A phenylalanine, set directly after a proline at the start of a helix, marked the middle of the site on this PfkB domain protein from Thermaceae. A strand lay to one side of it and a glutamate-rich loop to the other. The binder was a 71-residue minibinder that laid two helices across this surface.

Target sequence: MRFFVIGDVSVDLMYFVDAMPGPGEETPAQRALIKPGGAAATVAANLASLGHKVALAARVGTGPFREAALVNLKRVGVDLSHLQEDEERPTSSILVFVIAGGERTMVSSASASRHLDAAAFKARALDQVDAVVVSAYALAGGPSREYTLKVLAAATKRRLPIFADLGTGAIRAAGEHLLEDLRGVDYLLMNQHELAALTGEASISGGVQRLRAYGIERAVVKLGALGSMVVTPETEALVEPHVVDDVIDSTGAGDAYTAAFAATVMEGRDLLEAARRANVAGALVATHVGAQGYLVRPEDLELAASSK

Starting binder sequence: GDDDDDDDDDNERERRRIITQIIQLIFEIITILILLAAVDPDDKEEYDYLMALLQIGIKQLVSKVRELRAL

Backbone model:
């Protein structure tokens, strides 16, 4: 399959600390890393690692952070011909503080990622595309929102399947226009907190009912260790997790989930199998450090073939 | 004449743009140096990776300084 992915590319600047310092205090880092990140970049890298053809539309700076952000995308052969370079703004970065016991605190700088030049989008970019995947960070605002709305309109006109993946930061940045921007997408993927934040509904049932008022009829609610829930007009099913013994870092697990789900749906498999495969993908990524510390492979998804 | 003034303004805008790029590049280089100071010295793979990023940054900085001097 050929995917067109739109969203953010970033670096994660990771500091491992015993505890967060208080105001005016200093805490030494035990370890510091720079790792590739970005929700759209991580989805694209996993789709390519699963053997699909992938084009990524994003914007990055020109300094060495660009190289750090692109390392896995290049290694797995993602088509970067739609990547824009920003000569004034740096590559997006996220400060990630990893605390003993696994808790993470993040500070993000969107920078270049919000400035996709919408005039560069040509609708013929979708002529050989089978599906579109959108990171909600691309809808957070500014020129990138304009670019992304053009892609969504062109995809809808072509009747291409659209998968949209949420993010807590994207919901906060976009505010009230995000749900309207997502009107009519074919699959919306999010966790419980994101569904509640997007819809204003405390329950999954109320949240999904709100999505249906916007023509979003297929929802996938990621439940972490509890698996995931698939909700459509025809189906409401809890899909049990793939159990792993050594969860280390859940960063990127949701992106791996989205990639495996979209890939499996586009292969013509049913939604429950897609969610089972996506649970496997998310669980395996969670056993590694960093959003792209492990990229899922086709043979990994066969673990979902066990009858459960 | 006035044509000389227009050329000077264009060069000043280009200089400001290049200087902005240099400042941001210096920020990325400093960040990489801070990460190098915190890397486990026995983690050769991570050290080599950060050094490779630093070399890219330094080459880019030299190139931008030369570009600025050519104005």
């Amino acid at each position: 399959m050929r995917f067109f992915v739109i969203g953010d590319v970033s670096v994660d600047l990771m500091y491992f600390v015993d505890a967060m310092p208080g105001p005016g205090e200093e805490t030494p880092a035990q370890r510091a890393l720079i790792k590739p990140g970005g929700a759209a970049a991580t989805v694209a890298a996993n789709l390519a690692s699963l053997g699909h053809k992938v084009a990524l539309a994003a914007r990055v700076g020109t300094g060495p952070f660009r190289e750090a952000a692109l390392v896995n995308l290049k290694r797995v052969g993602v088509d970067l011909s739609h990547l824009q370079e920003d000569e004034e703004r740096p590559t997006s970065s996220i400060l990630v503080f990893v605390i003993a016991g696994g808790e993470r605190t993040m500070v993000s700088s969107a920078s270049a990622s919000r400035h996709l030049d919408a005039a560069a989008f040509k609708a013929r970019a979708l002529d050989q595309v089978d599906a579109v995947v959108v990171s909600a960070y691309a809808l957070a605002g500014g020129p990138s929102r304009e670019y992304t709305l053009k892609v969504l309109a062109a995809a809808t006109k072509r009747r291409l399947p659209i998968f949209a993946d949420l993010g807590t930061g994207a919901i906060r940045a976009a505010g009230e226009h995000l749900l309207e921007d997502l009107r009519g997408v074919d699959y919306l993927l999010m966790n419980q907190h994101e569904l509640a934040a997007l819809t204003g509904e405390a329950s999954i049932s109320g949240g999904v009912q709100r999505l249906r008022a916007y023509g979003i009829e297929r929802a996938v609610v990621k439940l972490g260790a509890l698996g995931s829930m698939v909700v459509t007009p025809e189906t409401e099913a809890l899909v049990e997790p793939h159990v792993v013994d050594d969860v280390i870092d859940s960063t990127g697990a949701g992106d791996a989930y989205t990639a495996a789900f979209a890939a499996t749906v586009m292969e013509g498999r049913d939604l429950l199998e897609a969610a089972r495969r996506a649970n496997v993908a998310g669980a395996l990524v969670a056993t590694h450090v960093g959003a792209q510390g492990y990229l899922v492979r086709p043979e990994d998804l066969e673990l979902a073939a066990s009858s459960k | 004449g006035d044509d000389d003034d227009d050329d000077d303004d264009d060069n000043e805008r280009e200089r400001r743009r290049i200087i902005t790029q240099i400042i941001q590049l210096i920020f990325e280089i400093i960040t990489i140096l801070i990460l190098l100071a915190a890397v486990d010295p026995d983690d050769k793979e991570e050290y080599d990776y950060l050094m490779a990023l630093l070399q890219i940054g330094i080459k880019q900085l030299v190139s931008k300084v030369r570009e600025l001097r050519a104005l």

No experiment lay behind this account: the structures were predicted, and each effect on binding was computed from them. Every trial was built on and compared with the best design up to that point, called the reference.

## Trial 1: E28M and I34Y

Both replacements lay in the binder's first helix. Glu28 had rested against the target's Gly63, Pro64 and Phe65 and hydrogen-bonded to the Phe65 backbone, while binder Ile34 only grazed target Tyr15.

The modelled interaction got weaker, and the starting design remained the reference. The variant could not be placed reliably, so its contacts were unknown. Methionine cannot reproduce a carboxylate's hydrogen bond, which may have mattered, although the bulkier tyrosine could also have contributed.

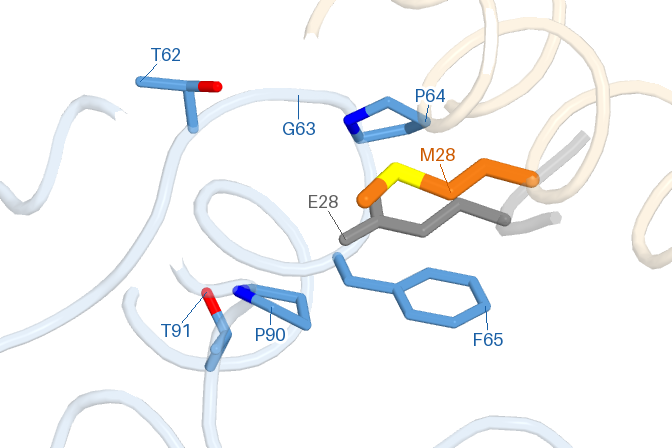
The E28M replacement near target Gly63, Pro64, Phe65 and Pro90, with the old side chain in gray, the new one in orange and target residues in blue. Here and below, any dashes link polar atoms that lie close in one sampled model; the text counts only contacts that most of the models share.

## Trial 2: R17M and G57Q

Binder Arg17, in the first helix, had no lasting contact with the target. Gly57, in the second, just reached target Pro64.

This pair made the modelled interaction much weaker and was discarded. No trustworthy binding geometry emerged. A glutamine might have crowded Pro64 where glycine left room, but its effect could not be separated from that of the methionine.

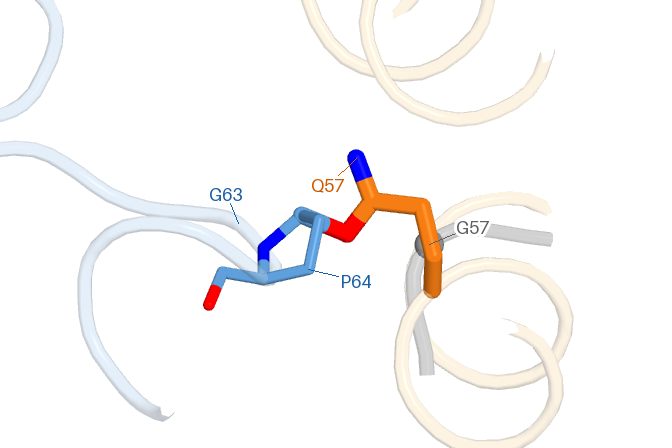
The G57Q replacement beside target Gly63 and Pro64.

## Trial 3: Q24R and L35Q

Binder Gln24 had hydrogen-bonded to the backbone of target Glu88 and leaned on Arg89 and Pro90. Farther along the first helix, Leu35 lay against target Tyr15, Ala32 and Ile34.

A weaker modelled interaction left the reference unchanged. With the variant's position uncertain, only chemistry suggested reasons: arginine may have been too long for the backbone hydrogen bond, and glutamine put a polar amide on a largely nonpolar patch.

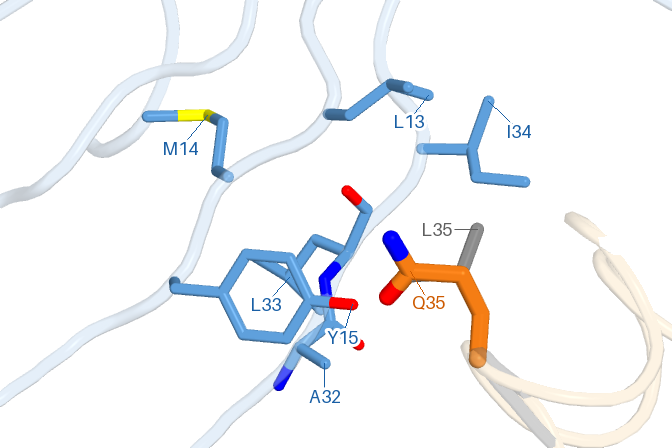
The L35Q replacement among target Leu13, Tyr15, Ala32, Leu33 and Ile34.

## Trial 4: E46A and L53V

In the binder's second helix, Glu46 had formed a salt bridge with target Lys35 and touched Leu33. Leu53 sat against target Ile34 and Ala68.

Again the modelled interaction became weaker, and neither replacement was kept. The prediction settled on no dependable arrangement. Alanine removed the charge needed for the salt bridge, and valine is shorter and less suited to a helix than leucine, so either could have been responsible.

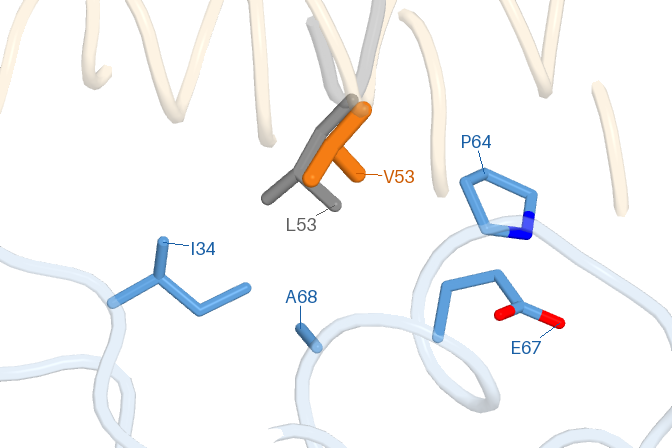
The L53V replacement near target Ile34, Pro64, Glu67 and Ala68.

## Trial 5: Q24N and T31I

This trial returned to binder Gln24, the partner of the Glu88 backbone, and also changed Thr31, which had touched the target's Leu13 and Phe65.

The modelled interaction grew stronger, and the variant became the reference. Asn24 kept the hydrogen bond and the contact with Pro90, though it no longer reached Arg89. Ile31 met the same two residues as threonine had, while binder Leu35 shifted from target Tyr15 to Leu33. Exchanging a hydroxyl for hydrocarbon plausibly suited the greasy surface at Phe65, and the shorter amide may have fitted the loop more closely. Neither replacement was tested alone.

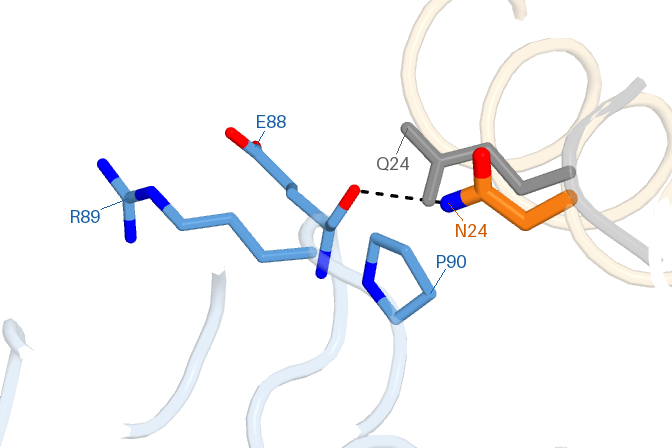
The Q24N replacement beside target Glu88, Arg89 and Pro90.

## Trial 6: L35I and L53G

Binder Leu35 now lay along the target strand at Ala32, Leu33 and Ile34, and Leu53 touched target Ala68.

With these replacements the modelled interaction was weaker, so they were dropped. Ile35 retained its strand contacts, but Gly53 left Ala68 and only brushed Pro64. Binder Glu46 and Tyr49 gained hydrogen bonds to the backbones of target Ile34 and Ala68, respectively, and Tyr49 settled against Ala68, evidently without making up the difference. Glycine, which removes packing and loosens helices, was the likelier cause, though unproven.

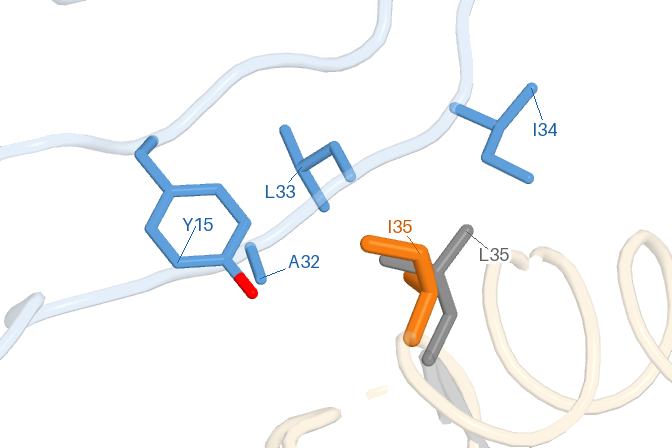
The L35I replacement near target Tyr15, Ala32, Leu33 and Ile34.

## Trial 7: E28V and Y49M

Binder Glu28 still lay over Gly63, Pro64 and Phe65, with its hydrogen bond to the Phe65 backbone. Tyr49, in the second helix, made only glancing contact with target Ile34 and Ala68.

The result was a far weaker modelled interaction, and the reference stood. The variant's placement was too uncertain to interpret. Like methionine earlier, valine could not supply the hydrogen bond at position 28, a plausible shared cause, although losing the ring at 49 may also have counted.

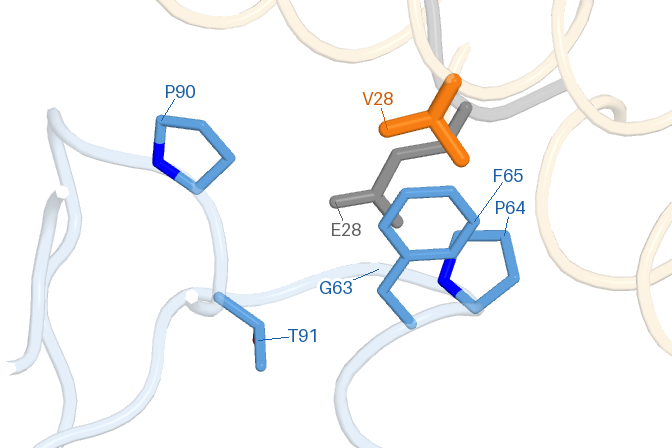
The E28V replacement near target Gly63, Pro64, Phe65 and Pro90.

## Trial 8: R17I and K64R

In the current reference, binder Arg17 had formed a salt bridge with target Glu87 and rested on Glu88. Binder Lys64, late in the second helix, had no persistent target contact.

Together the replacements strengthened the modelled interaction, and both were carried forward. Ile17 stayed against Glu88 without the salt bridge, and Arg64 remained clear of the target. The contacts did not explain the gain, but they suggested that this salt bridge was dispensable, as exposed ones often are.

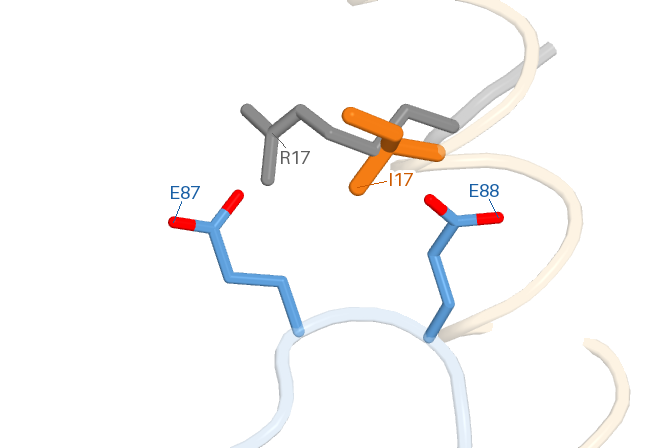
The R17I replacement beside target Glu87 and Glu88.

## Trial 9: Q21E

Binder Gln21, in the first helix, had lain against target Glu87 and hydrogen-bonded to its backbone.

This single replacement weakened the modelled interaction and was not retained. Glu21 still touched Glu87, but the hydrogen bond disappeared, two negative charges came close together, and binder Ile17 lost contact with Glu88. Since glutamate and glutamine are almost the same shape, repulsion and the missing amide donor were the probable causes.

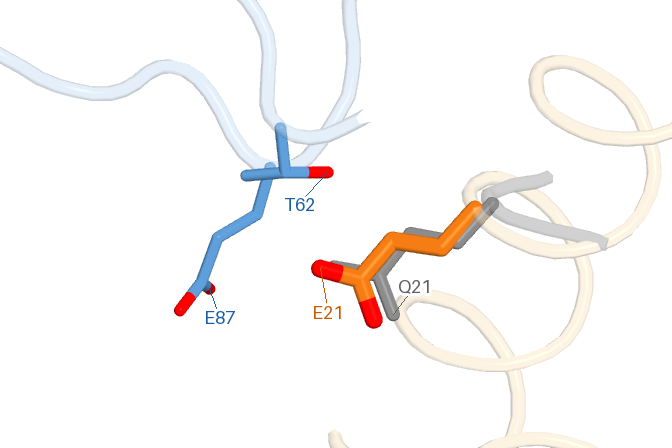
The Q21E replacement near target Thr62 and Glu87.

## Trial 10: I32E

Binder Ile32, also in the first helix, had covered the rings of target Pro64 and Phe65.

The modelled interaction became much weaker, and isoleucine stayed. Glu32 reached Pro64 but no longer Phe65. A carboxylate is costly to strip of water, and these nonpolar rings presumably offered little in return.

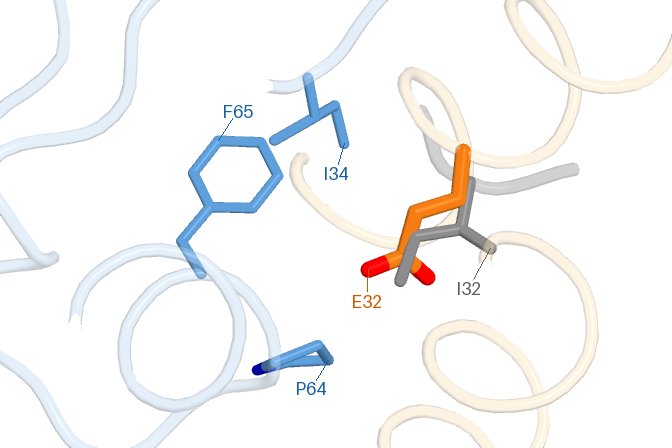
The I32E replacement near target Ile34, Pro64 and Phe65.

## Trial 11: Y49W

Binder Tyr49 had sat between the target's strand and helix, scarcely touching Ile34 and Ala68.

A stronger modelled interaction made this variant the new reference. Trp49 hydrogen-bonded to the backbone of target Ile34 and lay against Ala68 and Val71. The larger indole apparently spanned a gap that tyrosine had left, offering its NH to the strand and its nonpolar surface to the helix.

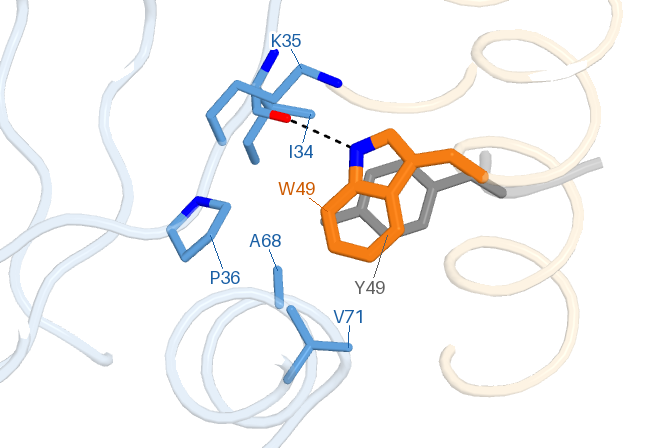
The Y49W replacement among target Ile34, Lys35, Pro36, Ala68 and Val71.

## Trial 12: I34N and A52Y

Neither binder Ile34, in the first helix, nor Ala52, in the second, had kept a regular contact with the target.

The modelled interaction stayed about the same, and the reference was retained. Asn34 and Tyr52 made no regular contacts either, which probably explained why such different side chains were tolerated.

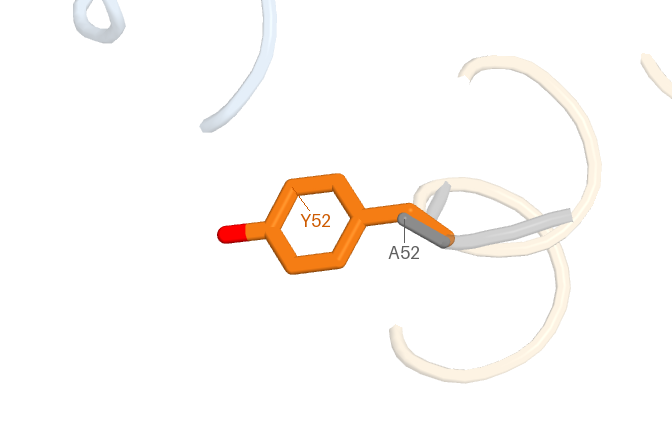
The A52Y replacement, with no target residue close enough to be drawn.

## Trial 13: E46I and L53M

Binder Glu46 had paired with target Lys35 and touched Leu33, while Leu53 rested on Ala68.

The pair was rejected, as the modelled interaction got far weaker. Ile46 kept the Leu33 contact but lost the salt bridge. Met53 spread across target Ile34, Pro64, Phe65 and Ala68, so touching more residues was no guarantee of improvement. The lost charge may have dominated, or methionine may have crowded the interface. As in trial 4, the two positions changed together.

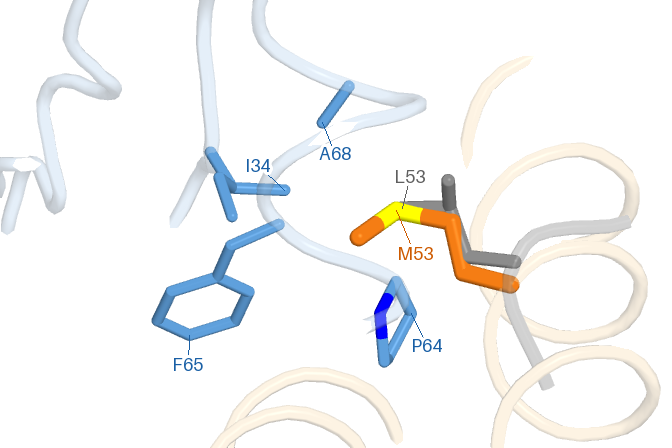
The L53M replacement among target Ile34, Pro64, Phe65 and Ala68.

## Trial 14: W49Y and I56L

Binder Trp49 had linked the backbone of target Ile34 to Ala68 and Val71. Ile56, two turns along the same helix, lay against Pro64 and Glu67.

The modelled interaction was weaker, and the reference held. Tyr49 lost the hydrogen bond and again only skimmed Ile34 and Ala68. Leu56 kept the contacts of isoleucine, and binder Ile31 picked up one with target Leu13. Given trial 11, losing tryptophan was the likeliest explanation.

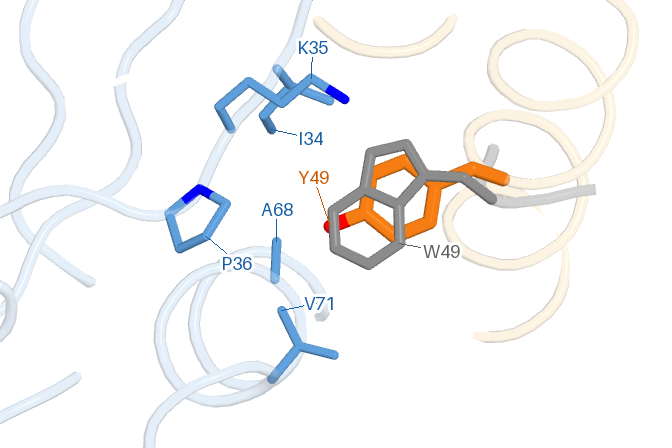
The W49Y replacement among target Ile34, Lys35, Pro36, Ala68 and Val71.

## Trial 15: D3A

Asp3, in the binder's acidic N-terminal tail, had no stable contact with the target.

The modelled interaction was essentially unchanged, and the replacement was not adopted. Ala3 was equally uninvolved, so this charge appeared to matter little.

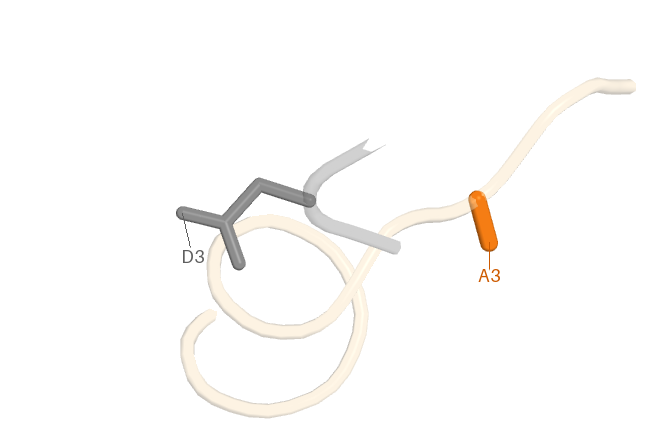
The D3A replacement, with the old binder laid onto the new pose and no target residue near enough to be drawn.

## Trial 16: V39A

Val39, in the loop joining the binder's helices, had made no sustained target contact.

Little changed in the modelled interaction, and valine was kept. Ala39 also stayed off the target, and a new contact between binder Leu53 and target Pro64 brought no evident benefit.

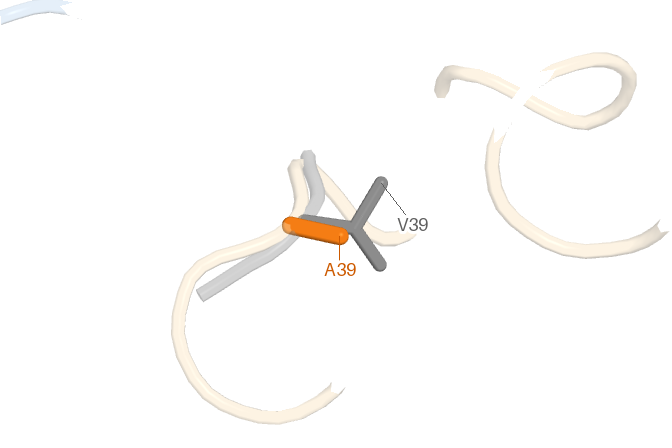
The V39A replacement, with no target residue within drawing range.

## The resulting design

The best design was the reference from trial 11, carrying R17I, Q24N, T31I, Y49W and K64R. Its interface was predicted with confidence, and its modelled interaction was far stronger than that of the starting design.

Final binder sequence: GDDDDDDDDDNERERRIIITQIINLIFEIIIILILLAAVDPDDKEEYDWLMALLQIGIKQLVSRVRELRAL

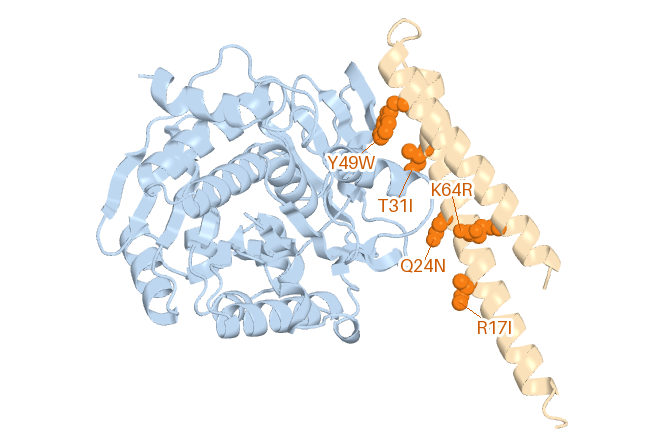
The final complex, with the target in pale blue, the binder in pale orange and the side chains that differ from the start as orange spheres.

## What the predictions favored

At the centre, the predictions favored nonpolar side chains over target Pro64 and Phe65, supplied by binder Ile31 and Ile32 and flanked by Leu35, Leu53 and Ile56. The clearest single gain came from tryptophan at binder position 49, which reached the target's Ile34 backbone as well as Ala68 and Val71.

Around this core, they favored polar groups able to meet the target's backbone: binder Glu28 at Phe65, and the neutral amides Gln21 and Asn24 at Glu87 and Glu88. Binder Glu46 supplied a negative charge for target Lys35. The binder's Asp43 paired with target Arg31 and its Gln60 bonded to the Gly63 backbone, though neither was varied.

The clearest things to avoid were acidic side chains at binder position 32, against the nonpolar rings, and at 21, beside target Glu87. Evidence from paired replacements also argued, less firmly, against nonpolar residues at 28 or 46, a polar one at 35, and departures from Leu53 or Gly57. The replacements tried in the binder's tail and connecting loop made little predicted difference.